A phenylalanine on one of the target's helices sits among valines, forming a greasy patch with glutamates along its edges and a lysine on a neighbouring loop. The target is a dinitrogenase iron-molybdenum cofactor biosynthesis protein, or possibly one domain of it, and the binder is a 122-residue nanobody. Every structure and outcome here comes from computation, with no measurement behind it.

Target: MKLAIAKQGETVSEHFGQCEGFMLFVIEGGEIKSEEFVESPEHKPGVIPEFLASVGVTDVIAGGMGGGAVNIFNSKGINVFTGISGPIRAVAEEFAKGNIESSGSICSHTHSH

Starting nanobody: QVQLVETGGGLVQAGGSLRLSCAASGNTSNIFVMGWYRQAPGKQRELVAAIYSSGSLEYADSVQGRFTISRDNAKNAVYLQMNSLTPEDTAVYFCNALRYSYEGGLKIYEYWGQGTQVTVSS

Structure prediction before any mutation:
């Protein structure tokens, strides 16, 4: 599987659409096999979900994400995990162990509806 | 490394139609979005239409129902069929493409054509 985590500084970004970019993790057998950063482009609606799908992302983590983006990811068969915070590598390791569950939040539970 | 060439612009009367074409050449692997922008005199460049590699489409509200974007993957080309044109559609139309590459790390690149003039007379 390939996990994308929205990055702001050293932690998971609270804002999917307003982050520095994405840390991409290849995970096999519960182990992280590689990690790679990609800067977020200046973008048009739909660009980020289309890009992540095109590079084989299967799962996305952010602190918050608008309902429109969640719907686009789901339509591409990408699992979305929101309400997640903390250092990026630590979150990726917990995800690889199967210890991350989606809050089911469409918006960040700290700042939005 | 990617060149975009627009064709099909010109002068047309209100109510008329035009079909714009954009051909991509060079290193066209991993293009994941192509589309059209336009810029009228004294205005900012705005999105007109986009087609995603998944086949998903996006249109500006002002052209919804009048314009149709389509793609020919074999030719690395996109087309914009513009119907029911009005003088407010007068602008330079630019082809746009986004491509990703793994050279020197994963990066997204943006390319623009030089534009083609569309003039709609009343």
């Amino acid at each position: 599987m390939k996990l994308a985590i929205a990055k702001q500084g050293e932690t998971v970004s609270e804002h999917f659409g307003q982050c520095e970019g994405f840390m991409l993790f290849v995970i096999e057998g519960g182990e992280i096999k590689s990690e790679e950063f990609v800067e977020s482009p200046e973008h048009k609606p739909g660009v980020i979900p289309e890009f992540l799908a095109s590079v084989g992302v299967t799962d996305v983590i952010a602190g918050g994400m608008g309902g429109g983006a969640v719907n686009i990811f789901n339509s591409k068969g990408i699992n979305v995990f929101t309400g997640i915070s903390g250092p990026i590598r630590a979150v990726a390791e917990e995800f690889a162990k199967g210890n991350i569950e989606s809050s089911g939040s469409i918006c960040s539970h700290t700042h939005s509806h | 490394q990617v060149q975009l060439v627009e064709t099909g612009g010109g002068l047309v009367q209100a109510g008329g139609s035009l079909r714009l074409s954009c051909a991509a050449s060079g290193n066209t692997s991993n293009i994941f979005v192509m589309g059209w922008y336009r810029q009228a005199p004294g205005k900012q460049r705005e999105l007109v239409a986009a087609i995603y590699s998944s086949g998903s489409l996006e249109y500006a509200d002002s052209v919804q129902g009048r314009f149709t974007i389509s793609r020919d993957n074999a030719k690395n080309a996109v087309y914009l069929q513009m119907n029911s044109l009005t003088p407010e559609d007068t602008a330079v139309y630019f082809c746009n493409a986004l491509r990703y590459s793994y050279e020197g790390g994963l990066k997204i690149y943006e390319y623009w054509g030089q534009g083609t003039q569309v003039t709609v007379s009343s």

Numbering runs sequentially along each chain, with no antibody scheme. That phenylalanine is target F51, and at the start it meets the nanobody's F32 in CDR1 and Y100, L106 and I108 in CDR3. Nearby, CDR2 lies against target E50 and the loop carrying K44. Each candidate makes one change to the template, meaning the best design so far.

## Candidate 1: Y100I

Q: Can isoleucine stand in for the CDR3 tyrosine at 100?

A: Y100I ranks far worse. Like the tyrosine, it packs against target F51 and V55, but in CDR2, S53 loses its hydrogen bonds to target E50 and S54 loses its backbone bond, while S56 gains one. A shorter, branched side chain may seat the whole nanobody differently.

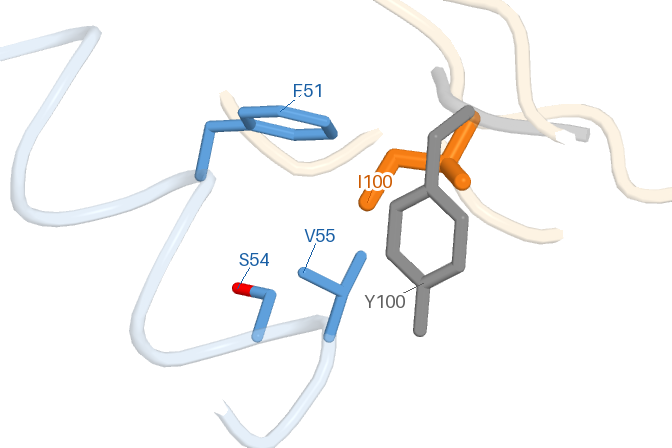
Y100I beside target F51, S54 and V55, with the old side chain in gray, the new one in orange and target residues in blue. Here and below, any dashes link polar atoms that lie close in one sampled model; some don't hold up in repeat predictions, and the text doesn't count them.

## Candidate 2: Y52R

Q: What does arginine do at 52 in CDR2?

A: Y52R is predicted to be very harmful. The tyrosine hydrogen-bonds to the backbone of target P45 and lies against G46, V47 and E50; with arginine, no reliable binding pose emerges. Pairing with E50 looks plausible, but a flexible, charged chain probably replaces the ring's flat surface poorly.

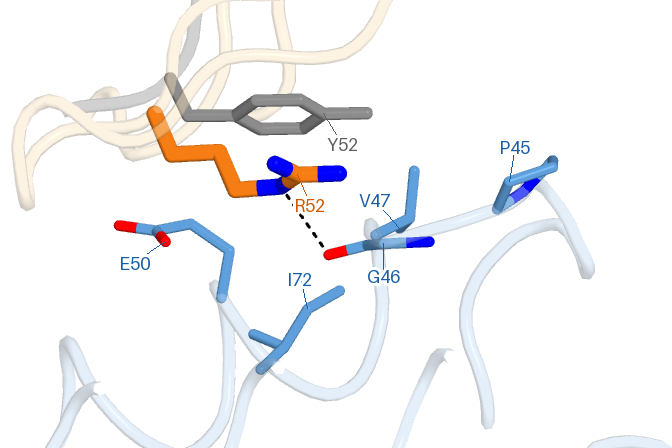
Y52R with target P45, G46, V47 and E50.

## Candidate 3: Y102L

Q: How does leucine fare at 102 in CDR3?

A: With Y102L the modelled interface deteriorates sharply. The tyrosine only grazes target E36 and V55, yet the leucine variant has no convincing placement. Such faint contacts don't explain the loss; the ring may support the loop's shape.

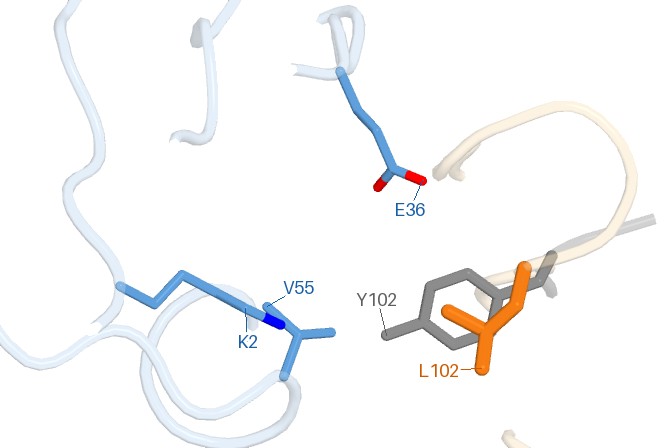
Y102L near target E36 and V55.

## Candidate 4: L106I

Q: What happens when CDR3's L106 becomes its isomer?

A: L106I is expected to be a much weaker binder. Leucine nestles among target E36, V38, F51 and V55, and its backbone hydrogen-bonds to E36. With isoleucine the pose becomes uncertain. It is just as greasy but branches closer to the backbone, which suggests that shape matters here.

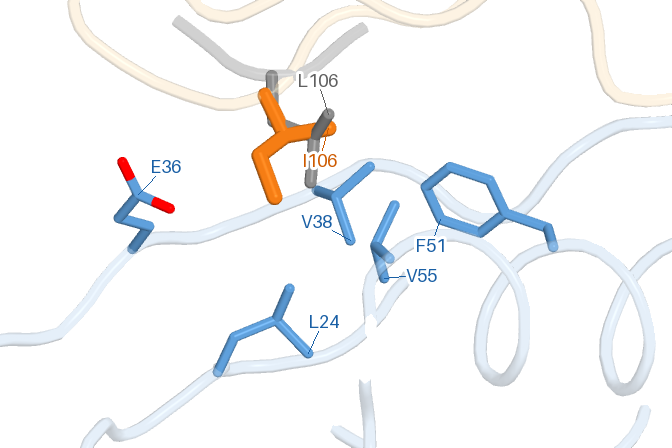
L106I among target L24, E36, V38, F51 and V55.

## Candidate 5: L106D

Q: And aspartate at the same position?

A: L106D ranks far worse, with no dependable pose. Aspartate branches where leucine does, but it would bring a negative charge into the hydrophobic patch and next to target E36. Both are likely to be costly.

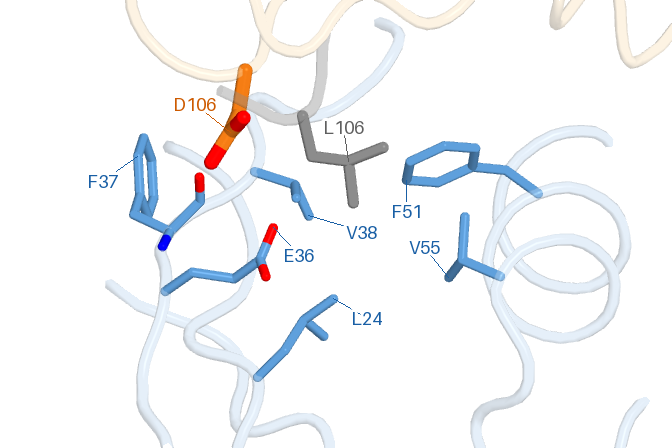
L106D among target E36, V38, F51 and V55.

## Candidate 6: F32Y

Q: What does an added hydroxyl do to F32 in CDR1?

A: F32Y is predicted to do serious harm. Phenylalanine rests on target V47, E50 and F51, whereas the tyrosine variant finds no well-defined position on the target. The ring's tip may have no room, or no partner, for a polar group.

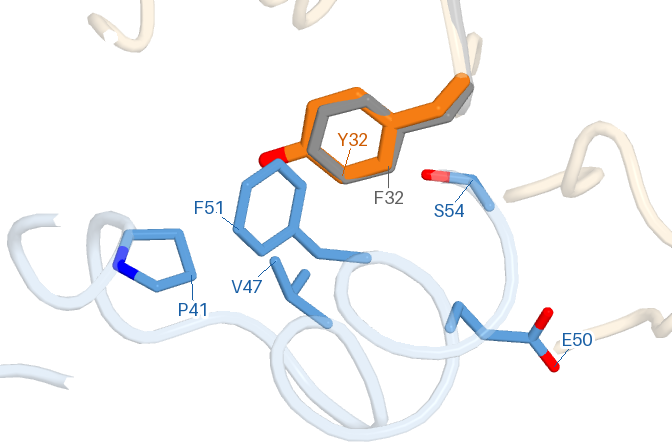
F32Y beside target V47, E50 and F51.

## Candidate 7: Y100S

Q: Can serine take the place of Y100?

A: Y100S ranks far below the template. The tyrosine's packing against target F51 and V55 gives way to an unresolved pose. Serine keeps a hydroxyl but presumably lacks the reach and surface to cover those residues.

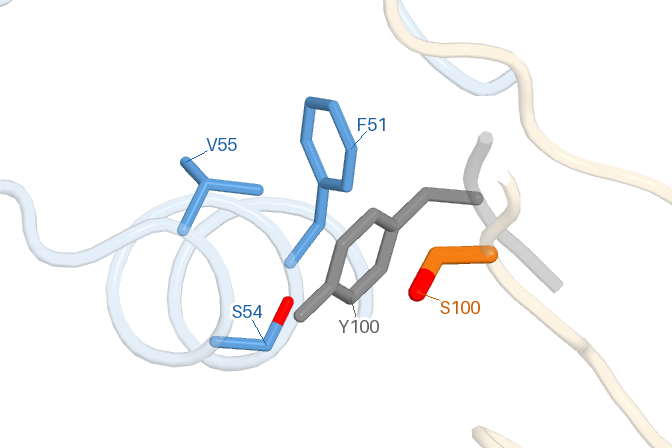
Y100S with target F51, S54 and V55.

## Candidate 8: I108F

Q: How does an aromatic ring sit at 108 in CDR3?

A: With I108F the modelled interface deteriorates. The ring keeps isoleucine's contacts with target P41 and F51 and adds V38 and S40. However, F32 and S53 both let go of target E50, although S56 gains a hydrogen bond to it. The extra bulk may shift the neighbouring loops.

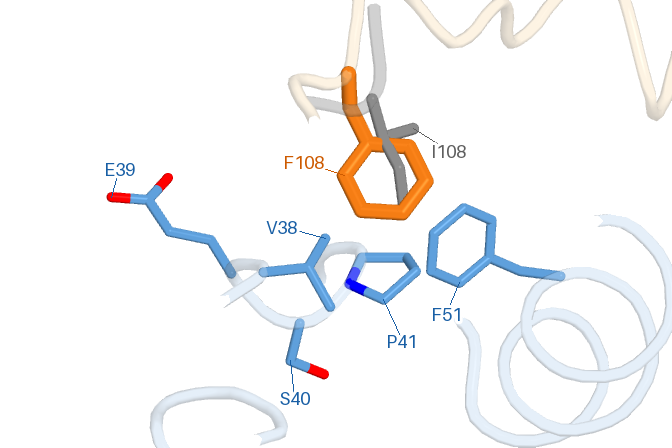
I108F with target V38, S40, P41 and F51.

## Candidate 9: Y100D

Q: What about an acid at 100?

A: Y100D is expected to be a far weaker binder, and it has no trustworthy pose. Target F51 and V55, which the tyrosine covers, offer a carboxylate nothing to make up for the water it would shed.

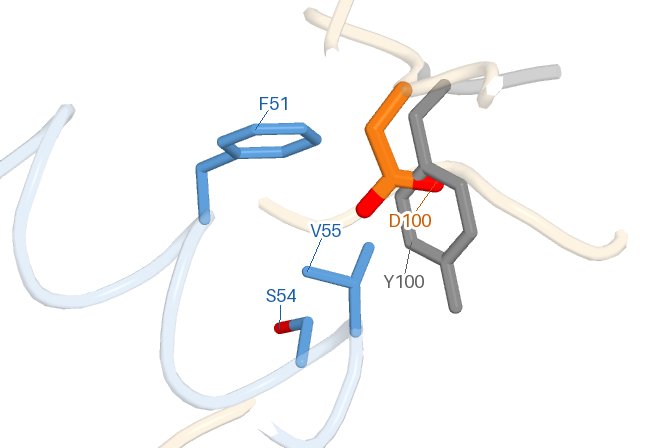
Y100D laid onto the template's pose, beside target F51, S54 and V55.

## Candidate 10: N96M

Q: What follows from putting methionine at the base of CDR3?

A: N96M is predicted to be harmless, ranking about level with the template. Asparagine hydrogen-bonds to target K44, while methionine makes no lasting contact. That bond seems to contribute little, but with no gain the template keeps N96.

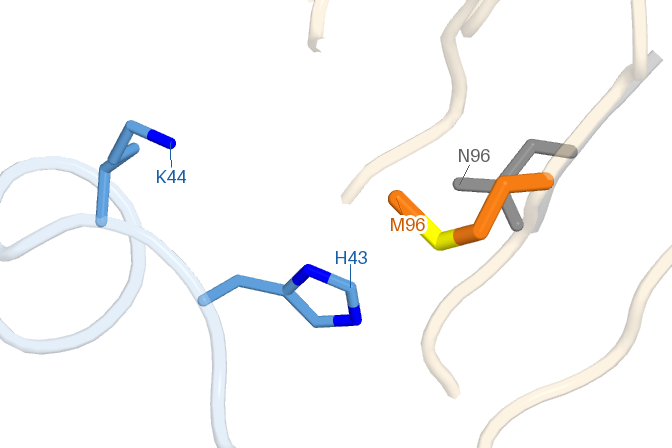
N96M near target H43 and K44.

## Candidate 11: L98E

Q: What does glutamate do in place of CDR3's L98?

A: L98E is predicted to be helpful, and it becomes the template. Leucine leans on target V47; glutamate instead forms a salt bridge with K44, packs against E42 and hydrogen-bonds to its backbone. A lysine and a backbone amide are natural partners for a carboxylate, which probably explains the gain.

The surroundings adjust too. The nanobody's V33 and L47 now touch target K44, and Y52 hydrogen-bonds to the backbone of target V47. F32 loses target V47 and E50, and S53 loses its backbone bond to E50.

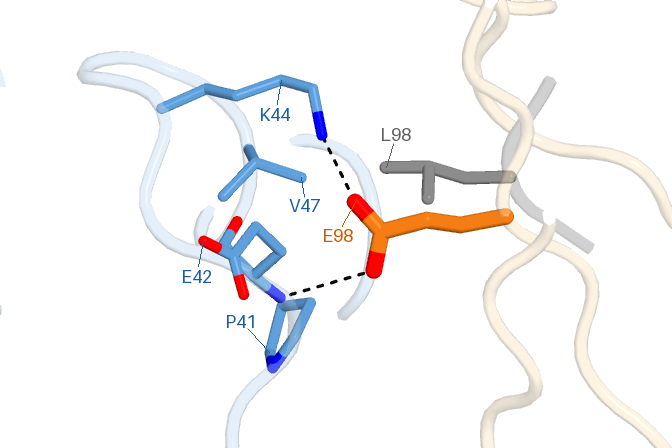
L98E with target P41, E42, K44 and V47.

## Candidate 12: V33M

Q: With E98 in place, how does methionine fare at 33 in CDR1?

A: V33M ranks worse. Valine touches target K44, but the longer methionine finds no steady partner. The nanobody's L47 also loses K44, and Y52 and E58 lose hydrogen bonds to the target backbone. F32 regains target V47 and the nanobody's S54 bonds to K76, apparently without making up the difference.

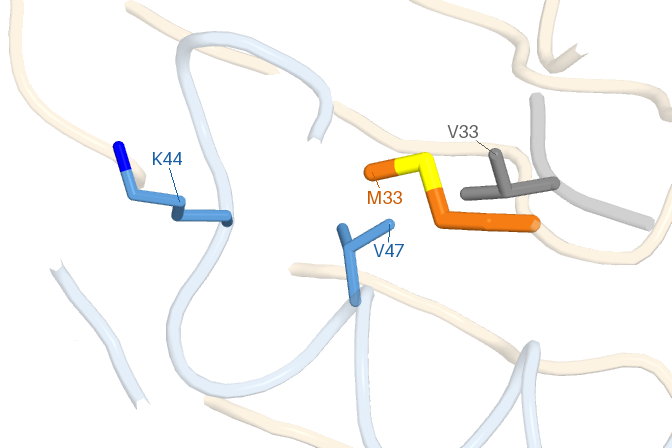
V33M near target K44 and V47.

## Candidate 13: I108P

Q: What is the effect of proline at 108?

A: I108P is expected to be a weaker binder. Proline keeps target P41 and F51 but trades V38, which isoleucine touches in this template, for E39. F32 and S53 recover contacts on the target helix, while V33 and L47 lose target K44 and Y52 loses its hydrogen bond. Proline's constrained backbone may reposition CDR3.

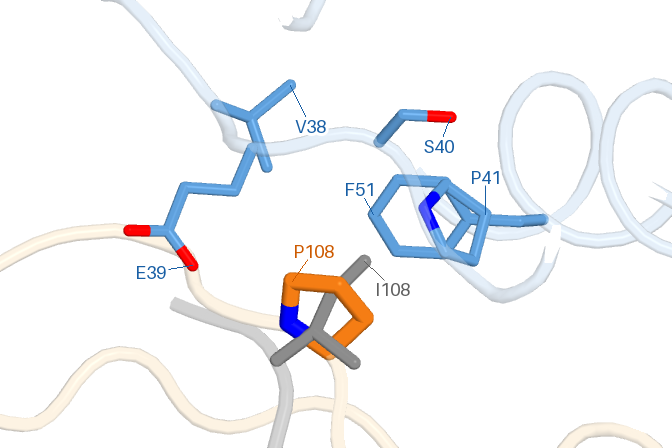
I108P with target V38, E39, P41 and F51.

## Candidate 14: S54K

Q: How does lysine compare with serine at the nanobody's position 54, in CDR2?

A: S54K makes the modelled interface deteriorate badly. Serine hydrogen-bonds to target E50, while lysine hardly reaches it despite the opposite charge, and F32's renewed contact with target V47 is no rescue. Lysine may be too long for this close approach, and target K76 nearby could repel it.

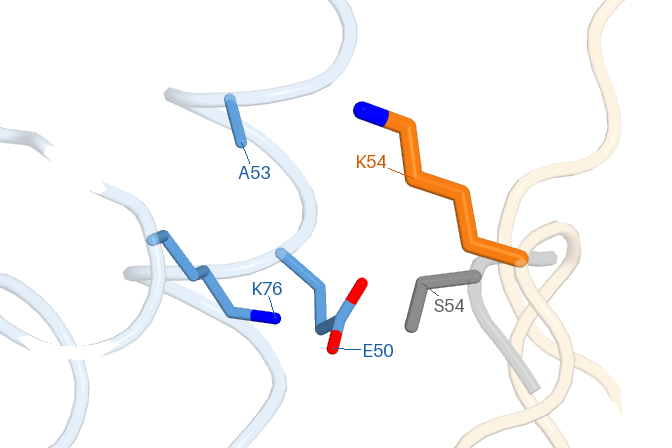
S54K near target E50, A53 and K76.

## Candidate 15: Y52W

Q: What happens with tryptophan at 52?

A: Y52W ranks far worse. In this template, tyrosine packs against target V47 and E50 and hydrogen-bonds to the V47 backbone. Tryptophan yields no credible pose, perhaps because its double ring is too broad for the start of the helix.

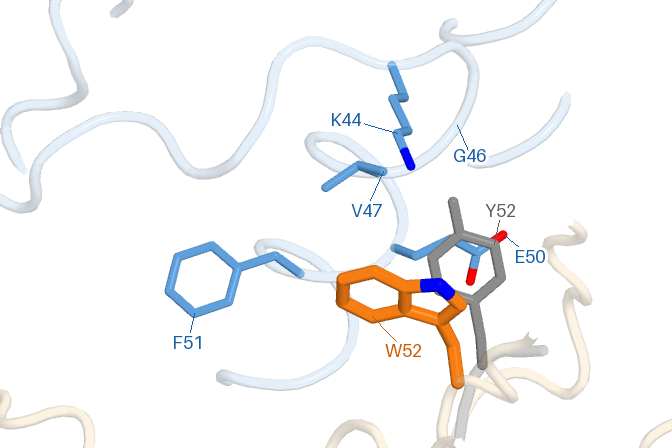
Y52W with target G46, V47, E50 and F51.

## Candidate 16: Y52F

Q: And what happens with phenylalanine there?

A: With Y52F the modelled interface improves, and the change joins L98E in the template. The hydrogen bond goes with the hydroxyl, but the ring keeps target V47 and E50 and adds G46. F32 returns to target V47, the nanobody's L47 moves from K44 to P45, and E110 gains a salt bridge with K44, while V33's contact and Y37's hydrogen bond with that lysine disappear.

Taken with the arginine and tryptophan results, this suggests that the site prefers a single flat ring, which may settle more snugly without a hydroxyl.

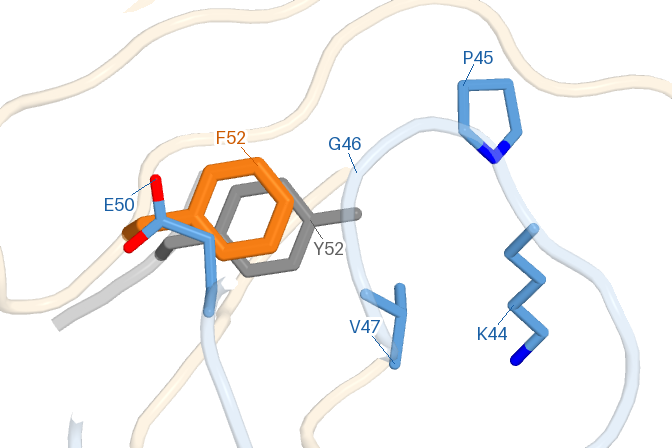
Y52F with target P45, G46, V47 and E50.

## Candidate 17: Y100S

Q: How does serine at 100 fare alongside F52 and E98?

A: Y100S is again predicted to be very harmful. Here tyrosine covers target F51 and V55 and hydrogen-bonds to the backbone of target S54. Serine merely brushes F51, and E110's new contact with target E42 does not compensate. Every replacement tried at 100 points to a need for the long aromatic side chain.

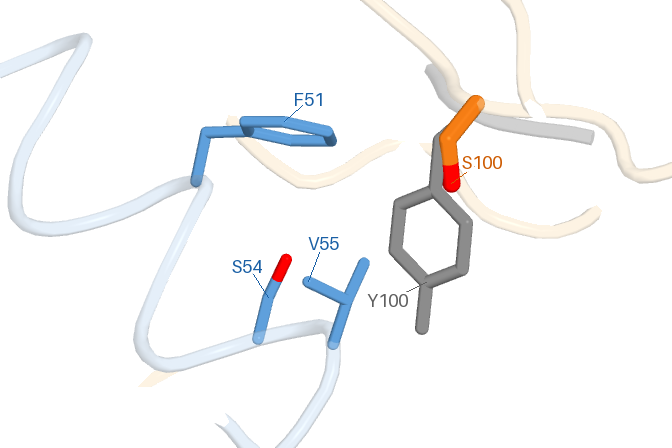
Y100S in the updated template, beside target F51, S54 and V55.

## Candidate 18: L106W

Q: What does a larger hydrophobic residue do at 106?

A: L106W ranks far worse. Leucine packs against target E36, V38 and F51 and keeps its backbone bond to E36, but tryptophan leaves the pose in doubt. It is probably too bulky for a spot that also disfavors isoleucine and aspartate.

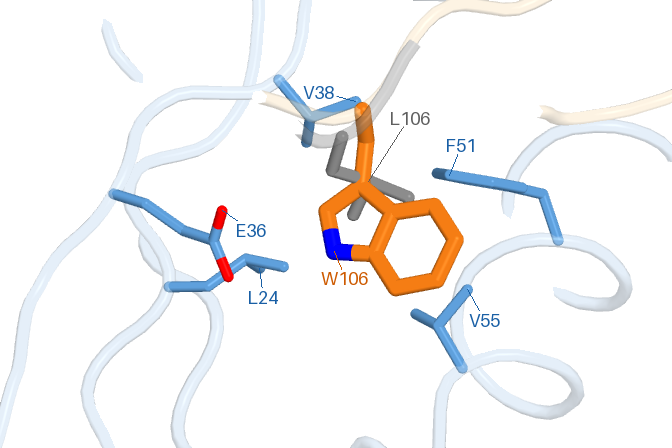
L106W among target L24, E36, V38, F51 and V55.

## What this target wants

The best design is Y52F/L98E, which ranks far better than the start and has a confidently predicted interface.

Final nanobody: QVQLVETGGGLVQAGGSLRLSCAASGNTSNIFVMGWYRQAPGKQRELVAAIFSSGSLEYADSVQGRFTISRDNAKNAVYLQMNSLTPEDTAVYFCNAERYSYEGGLKIYEYWGQGTQVTVSS

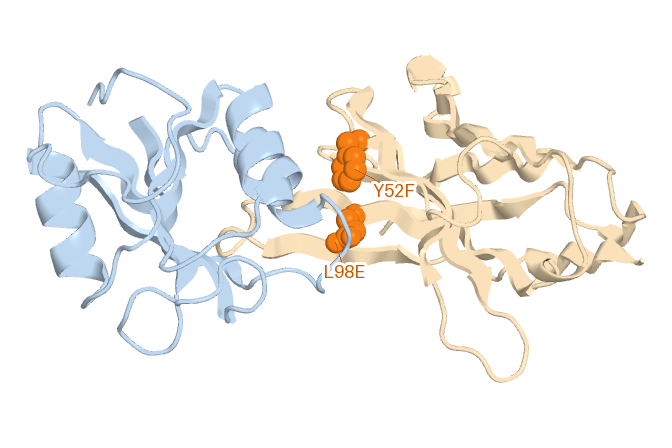
The final complex, with the target in pale blue, the nanobody in pale orange and the changed side chains as orange spheres.

The predictions favor closely fitted hydrophobic side chains around target F51: phenylalanine at the nanobody's 32, tyrosine at 100, leucine at 106 and isoleucine at 108. Tyrosine is also preferred at 102, despite its scant contact. Against target G46, V47 and E50, position 52 does best with phenylalanine.

At the polar edges, the predictions favor glutamate at 98 to pair with target K44, supported by E110, and serine at 54 to hydrogen-bond with target E50. Position 33 prefers valine to methionine, while 96 tolerates methionine in place of asparagine.

They argue against acids on the greasy patch, long basic residues at 52 or 54, extra bulk at 52, 106 or 108, proline at 108 and smaller residues at 100. Even conservative changes deserve caution around target F51, where an added hydroxyl at 32 or a shifted branch at 106 is enough to unsettle the modelled complex.